Student: The surface this nanobody covers is a patch of helices and an adjoining loop on a bacterial four-helix bundle protein.

Target sequence: MERRIELGTRNKEQRTDNGSRRKGDDIAERLLDAVEGAGQMLPGLRLEDASKHVAKQLWRATTGGGANYEEARGAESRADFVHKIRVATKELREAHYWLRVVQRSTWLEPGATDRLVDETDQLVAILVASATTAKSSTSS

Starting nanobody: QVQLVESGGGLVQVGGSLRLSCVVSGSGFASNIIGWYRQAPGKRREMVADINRSGREYYAGSVKGRFTISRDNAKKTSYLQMNNVKPEDTGVYYCRLYIGEGYWGQGTQVTVSS

Structure prediction before any mutation:
Amino acid sequence: MERRIELGTRNKEQRTDNGSRRKGDDIAERLLDAVEGAGQMLPGLRLEDASKHVAKQLWRATTGGGANYEEARGAESRADFVHKIRVATKELREAHYWLRVVQRSTWLEPGATDRLVDETDQLVAILVASATTAKSSTSS
Amino acid sequence: QVQLVESGGGLVQVGGSLRLSCVVSGSGFASNIIGWYRQAPGKRREMVADINRSGREYYAGSVKGRFTISRDNAKKTSYLQMNNVKPEDTGVYYCRLYIGEGYWGQGTQVTVSS
Repeated sequence: MERRIELGTRNKEQRTDNGSRRKGDDIAERLLDAVEGAGQMLPGLRLEDASKHVAKQLWRATTGGGANYEEARGAESRADFVHKIRVATKELREAHYWLRVVQRSTWLEPGATDRLVDETDQLVAILVASATTAKSSTSS
Repeated sequence: QVQLVESGGGLVQVGGSLRLSCVVSGSGFASNIIGWYRQAPGKRREMVADINRSGREYYAGSVKGRFTISRDNAKKTSYLQMNNVKPEDTGVYYCRLYIGEGYWGQGTQVTVSS
């Protein structure tokens, strides 16, 4: 009888006794926090045509990164997981870029985007590592 | 209307500690990010720390490990605990509630002396 292998699990996570921990819960929560932070910036970016464009792109990329990560968590195979993680990564790299555009502008107060610039950079690195680990996994 | 009032500033010696408070009146405290910024003489106002509605904290690299932000939604108050202060921490400290373009307090002066 074939054994089902959970994607991305080297060791099965303990859900009990450690609170509500599930594989990827911490990263999913950080992505929701990033979406929240991007959303809080949007009203301050709606005053000029250039900042409106950036706001639209930032929102799309940030929400897309989070949504694609959630889809990766439900992937049907290792290859499907890697593909969906790469899509999420691409979106977060774009979000990171747009945040840096805002950071160099005078549209918001200095430092207003620094948290999300740092966080999206970290999330990109985490997702890249996840995809790399999944690609190099042996059959289990 | 939303109003923010900072307090707790003052003179503190290098290596010392100080706790700032930001009391928010009006609506929206519990649902929004609240942050602390500072402005040194001749410099732009810069972010120091923020904390979202669920309590997740973020710190500027220059203060990480030394400062702690917290919030008390029942009191509509944010705290900034400043430990191991350095001369570069001198400045006017402002809290900000992230609603729309943002609401700011009037600021409280922190002066770090050697």

What is that surface like?

Tutor: It is largely polar. Numbering each chain sequentially, with no antibody scheme, one helical stretch of the target presents D33, E36, G37 and Q40. The loop carries E109, P110 and G111, and leads into a helix bearing D114, R115 and D118. All the structures and binding effects here are computed predictions, with no assay behind them.

Student: Is Y to L at position 98, in the binder's CDR3, favourable or unfavourable for binding?

Tutor: Unfavourable, by prediction. Y98 only grazes the target's Q40, yet with leucine the complex has no reliable placement. So faint a contact doesn't explain the loss, though a broad aromatic ring may matter here.

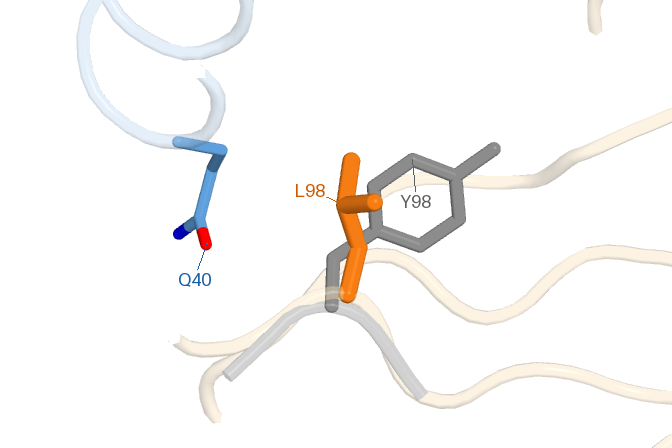
Y to L at position 98, overlaid on the earlier pose near Q40, with the old side chain gray, the new one orange and the target blue. The close-ups each come from a single predicted structure, whose polar contacts are dashed; the text follows the consensus of the predictions, so the two can differ.

Student: Would you expect I to Y at position 33, in CDR1, to destabilise the complex?

Tutor: No, the complex is likely stabilised. Isoleucine rests against the target's Q40 alone. Tyrosine lies across the target's E36, G37, Q40 and R115, and hydrogen bonds to R115 and the backbone of D33. Glycine has no side chain, so G37 plausibly leaves room for a ring. Elsewhere, the binder's R44 gains hydrogen bonds to the target's loop and Y98 settles against Q40, while D50 loses some packing. This becomes the best design so far.

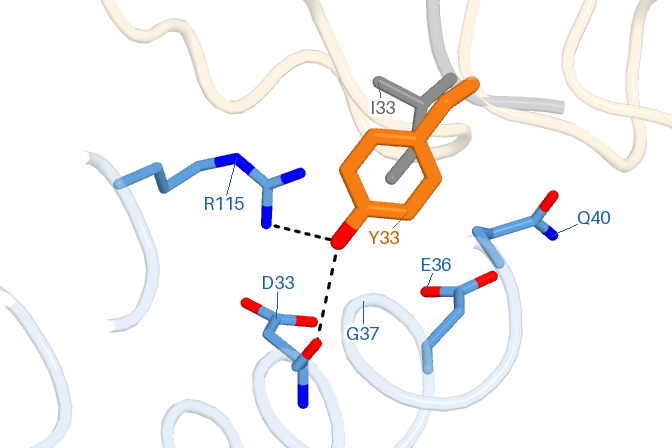
I to Y at position 33, with the target's D33, E36, G37, Q40 and R115.

Student: What would you expect from Y to N at position 33?

Tutor: Expect weaker binding, likely. Asparagine makes a hydrogen bond to the target's Q40 but gives up the ring's broad contact. The binder's N52 gains a bond to the target's D33, while its Y58 loses one to D118. A small polar group apparently can't fill this space, so tyrosine stays.

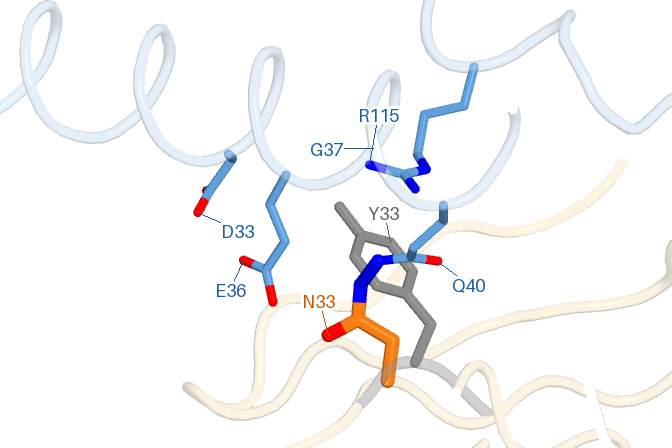
Y to N at position 33, with the target's D33, E36, G37, Q40 and R115.

Student: Is N to R at position 52, in CDR2, favourable or unfavourable?

Tutor: Strongly unfavourable, the prediction says. In the best design so far, N52 just brushes the target's D33, and with arginine no convincing pose emerges. Although the target's D33 and E36 are acidic, its R115 is also nearby, so crowding or repulsion could be responsible.

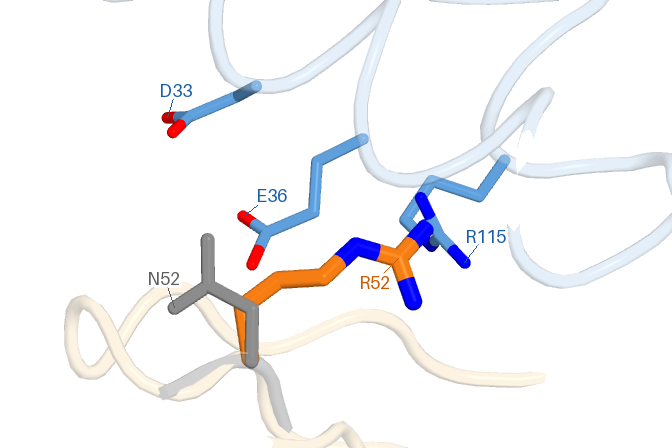
N to R at position 52, overlaid on the earlier pose beside the target's D33, E36 and R115.

Student: Would R to K at position 56, also in CDR2, destabilise the complex?

Tutor: Yes, it is likely destabilised, and severely. R56 forms salt bridges with the target's D33 and E119, despite lying near the like-charged R30. With lysine, the docking becomes uncertain. Keeping the positive charge is apparently not enough.

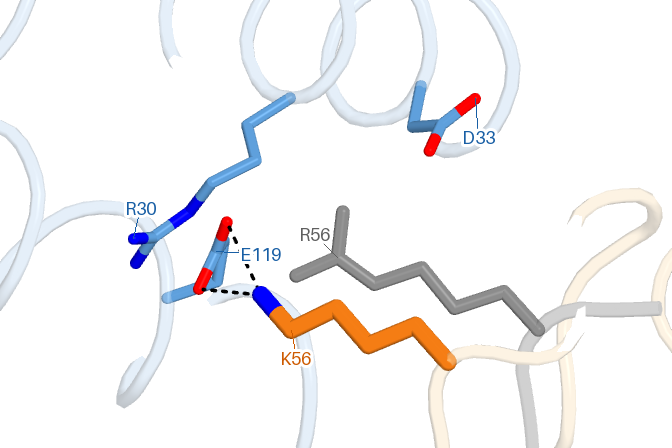
R to K at position 56, with the target's R30, D33 and E119.

Student: And what would you expect from Y in place of R at position 56?

Tutor: Expect roughly unchanged binding. The salt bridges go, along with the close approach to the target's R30. Y56 and the binder's D50 each gain a backbone hydrogen bond with the target's R115, while the binder's Y33 loses its bond to that residue. Charge therefore seems dispensable here. Arginine and tyrosine both have flat groups that lysine lacks, but the contacts don't establish that as the reason. R56 is retained.

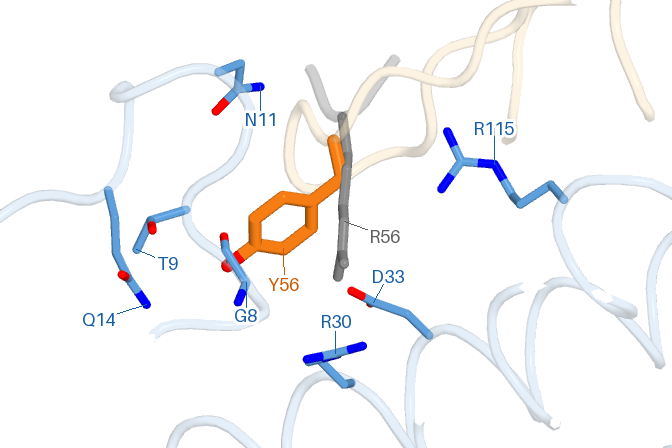
R to Y at position 56, with target residues including R30, D33 and R115.

Student: Is Y to W at position 33 favourable or unfavourable?

Tutor: It is predicted to be unfavourable. Tryptophan covers the same E36, G37, Q40 and R115 on the target, but hydrogen bonds to E36 in place of R115 and the D33 backbone. As with asparagine, the binder's N52 gains a bond to the target's D33 and Y58 loses its bond to D118. Taken with isoleucine and asparagine, this suggests that tyrosine's particular shape and hydroxyl suit the site.

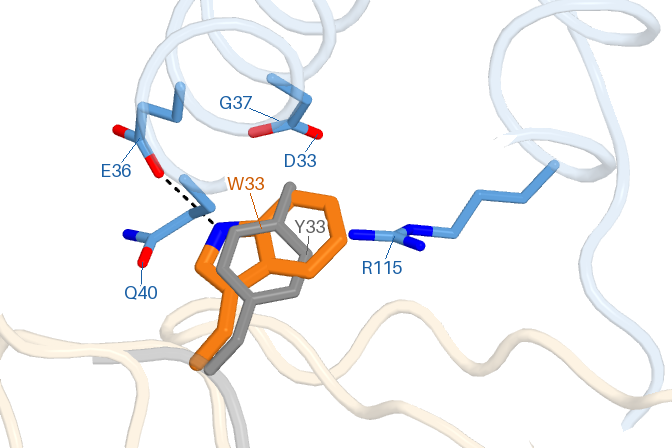
Y to W at position 33, with the target's D33, E36, G37, Q40 and R115.

Student: Would you expect Y to E at position 58, in CDR2, to destabilise the complex?

Tutor: Yes, a large destabilisation is likely. Y58 lies against the target's D114 and R115, hydrogen bonding to D118 and the D114 backbone. The glutamate variant has no dependable pose. It removes the ring and may put a negative charge close to two aspartates.

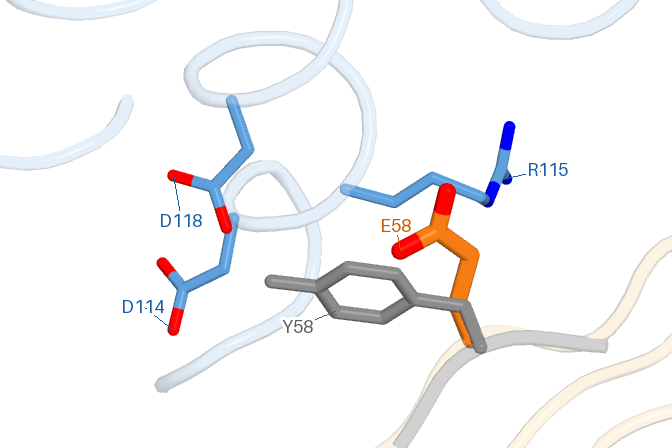
Y to E at position 58, overlaid on the earlier pose beside the target's D114, R115 and D118.

Student: What would you expect from D to S at position 50, in CDR2?

Tutor: Expect much weaker binding, probably. D50 forms a salt bridge with the target's R115, and with serine the binder finds no clear position. Serine is shorter and uncharged, and either difference could matter.

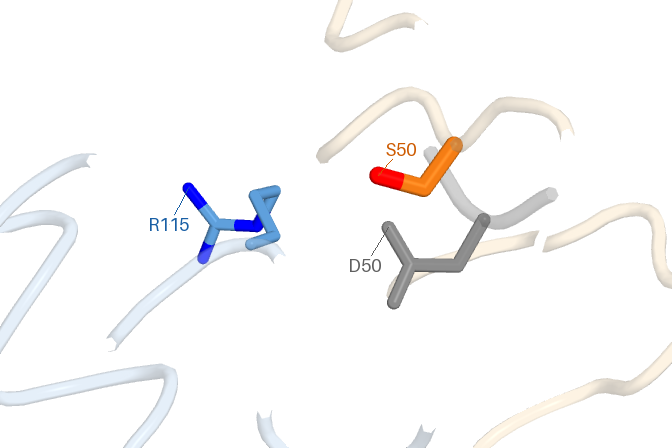
D to S at position 50, with the target's R115.

Student: Is N to M at position 52 favourable or unfavourable?

Tutor: Very unfavourable, as modelled. Asparagine's light touch on the target's D33 gives way to a complex with no settled arrangement. Methionine is neutral, so charge can't account for both mutations here. It and arginine are both longer than asparagine, which hints at limited room.

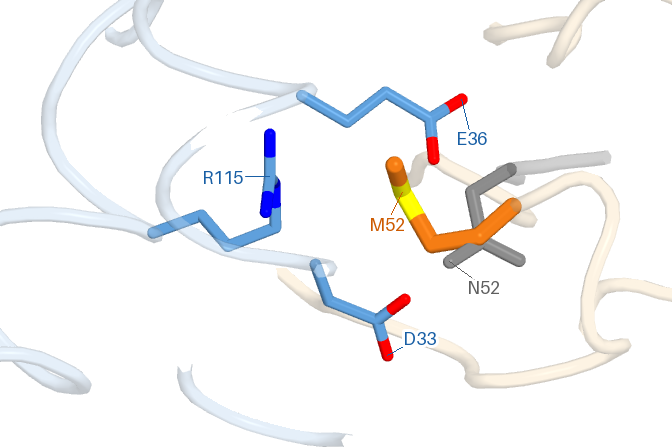
N to M at position 52, with the target's D33, E36 and R115.

Student: Would D to N at position 50 destabilise the complex?

Tutor: Yes, it is likely destabilised by a wide margin. Asparagine is nearly the same size as aspartate but can't form the salt bridge with the target's R115, and again the pose is unreliable. Together with serine, this points to the negative charge as what matters.

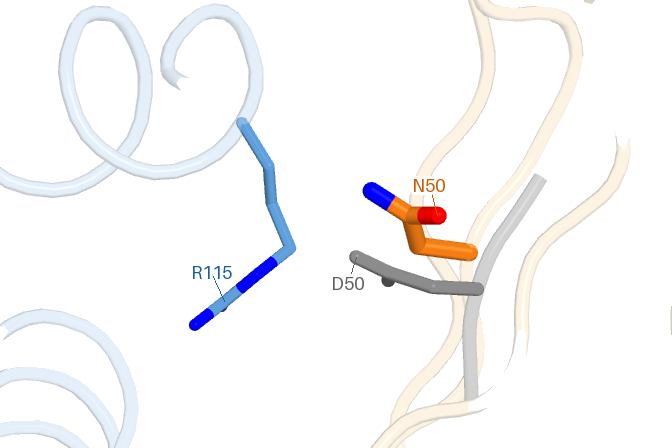
D to N at position 50, with the target's R115.

Student: What would you expect from Y to R at position 58?

Tutor: Expect far weaker binding, likely. Arginine might seem a match for the target's D114 and D118, but no credible pose replaces the one in which tyrosine packs and hydrogen bonds there. Since both charges fare badly, the loss of the ring and its hydroxyl is the simplest explanation.

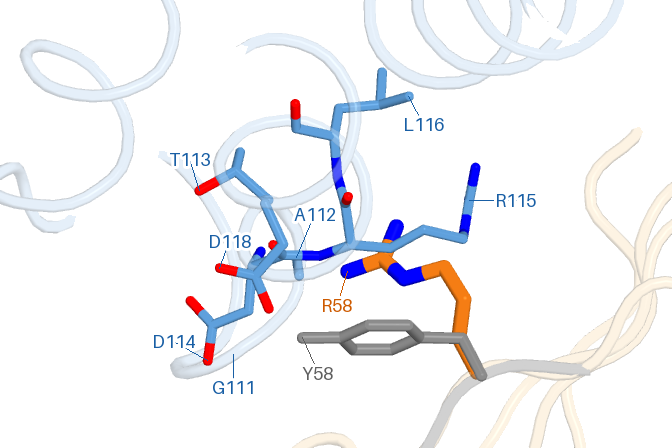
Y to R at position 58, overlaid on the earlier pose with target residues including D114, R115 and D118.

Student: Is Y to W at position 98 favourable or unfavourable?

Tutor: Favourable, by prediction. Tyrosine rests on the target's Q40, whereas tryptophan also reaches M41 and A112. The binder's D50 and R56 gain backbone hydrogen bonds with the target's R115, while Y33 loses its bond to R115 and R56 its bridge to E119. With leucine worse and tryptophan better than tyrosine, this partly hydrophobic patch seems to reward a large aromatic surface. W98 joins Y33 in the best design so far.

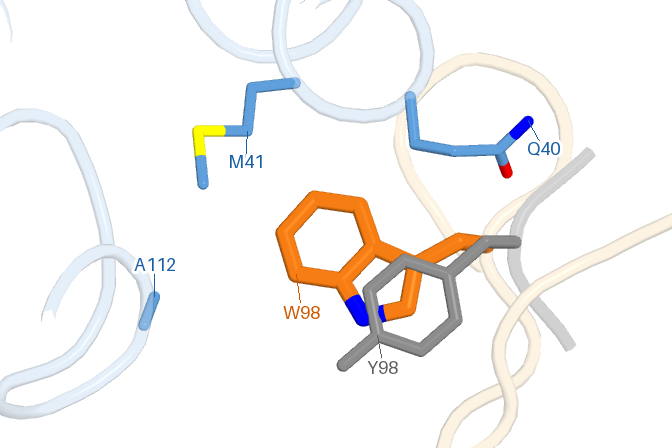
Y to W at position 98, with the target's Q40, M41 and A112.

Student: Would you expect I to K at position 99, in CDR3, to destabilise the complex?

Tutor: No, the complex is likely stabilised. Neither side chain makes a lasting contact with the target, so the contacts don't explain the gain. K99 is carried forward.

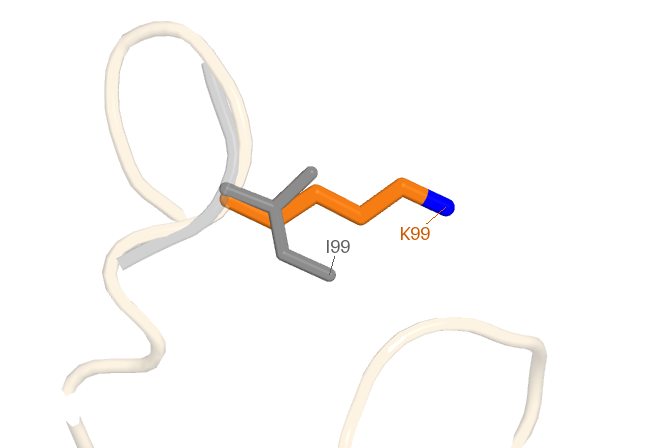
I to K at position 99, with no target residue close enough to be drawn.

Student: What would you expect from E to D at position 57, in CDR2?

Tutor: Expect about the same binding. Both acids only skim the target's R115, so shortening the side chain probably changes little. E57 stays.

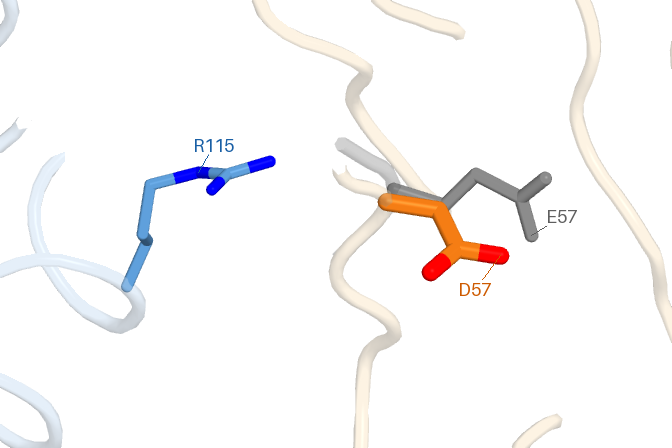
E to D at position 57, with the target's R115.

Student: Which design comes out best overall?

Tutor: The one with I to Y at position 33, Y to W at position 98 and I to K at position 99. It is predicted to bind far better than the starting nanobody, with a confidently modelled interface.

Final sequence: QVQLVESGGGLVQVGGSLRLSCVVSGSGFASNYIGWYRQAPGKRREMVADINRSGREYYAGSVKGRFTISRDNAKKTSYLQMNNVKPEDTGVYYCRLWKGEGYWGQGTQVTVSS

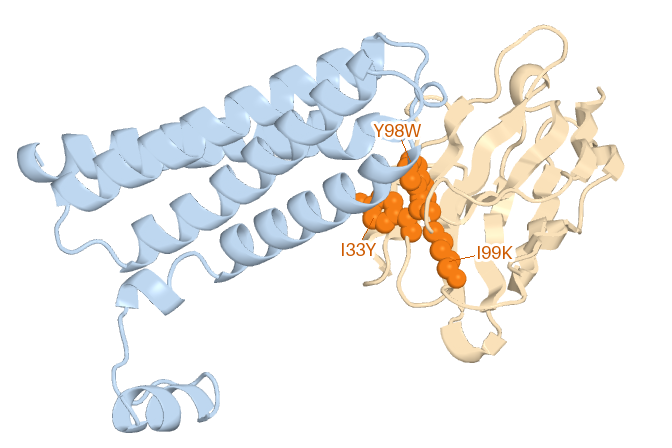
The whole final complex, with the target pale blue, the binder pale orange and the side chains that differ from the start as orange spheres.

Student: So what does this target want from a binder?

Tutor: The predictions favour aromatic rings at three binder positions. These are tyrosine at 33, over the target's G37 and Q40; tryptophan at 98, against Q40, M41 and A112; and tyrosine at 58, along D114, R115 and D118. They also favour aspartate at 50 to pair with the target's R115, and the compact asparagine at 52.

Binder position 56 accepts arginine or tyrosine, 57 takes either acid, and 99 does better with lysine for no evident reason. In the final model, the binder's R53 also pairs with the target's E36, and its R45 and R96 with E109, though no variant probes them.

The predictions argue against neutralising binder position 50, lengthening 52, charging 58, or using lysine at 56 or leucine at 98. At 33, both asparagine and tryptophan fall short of tyrosine, so a side chain there seems to need the right fit as well as size.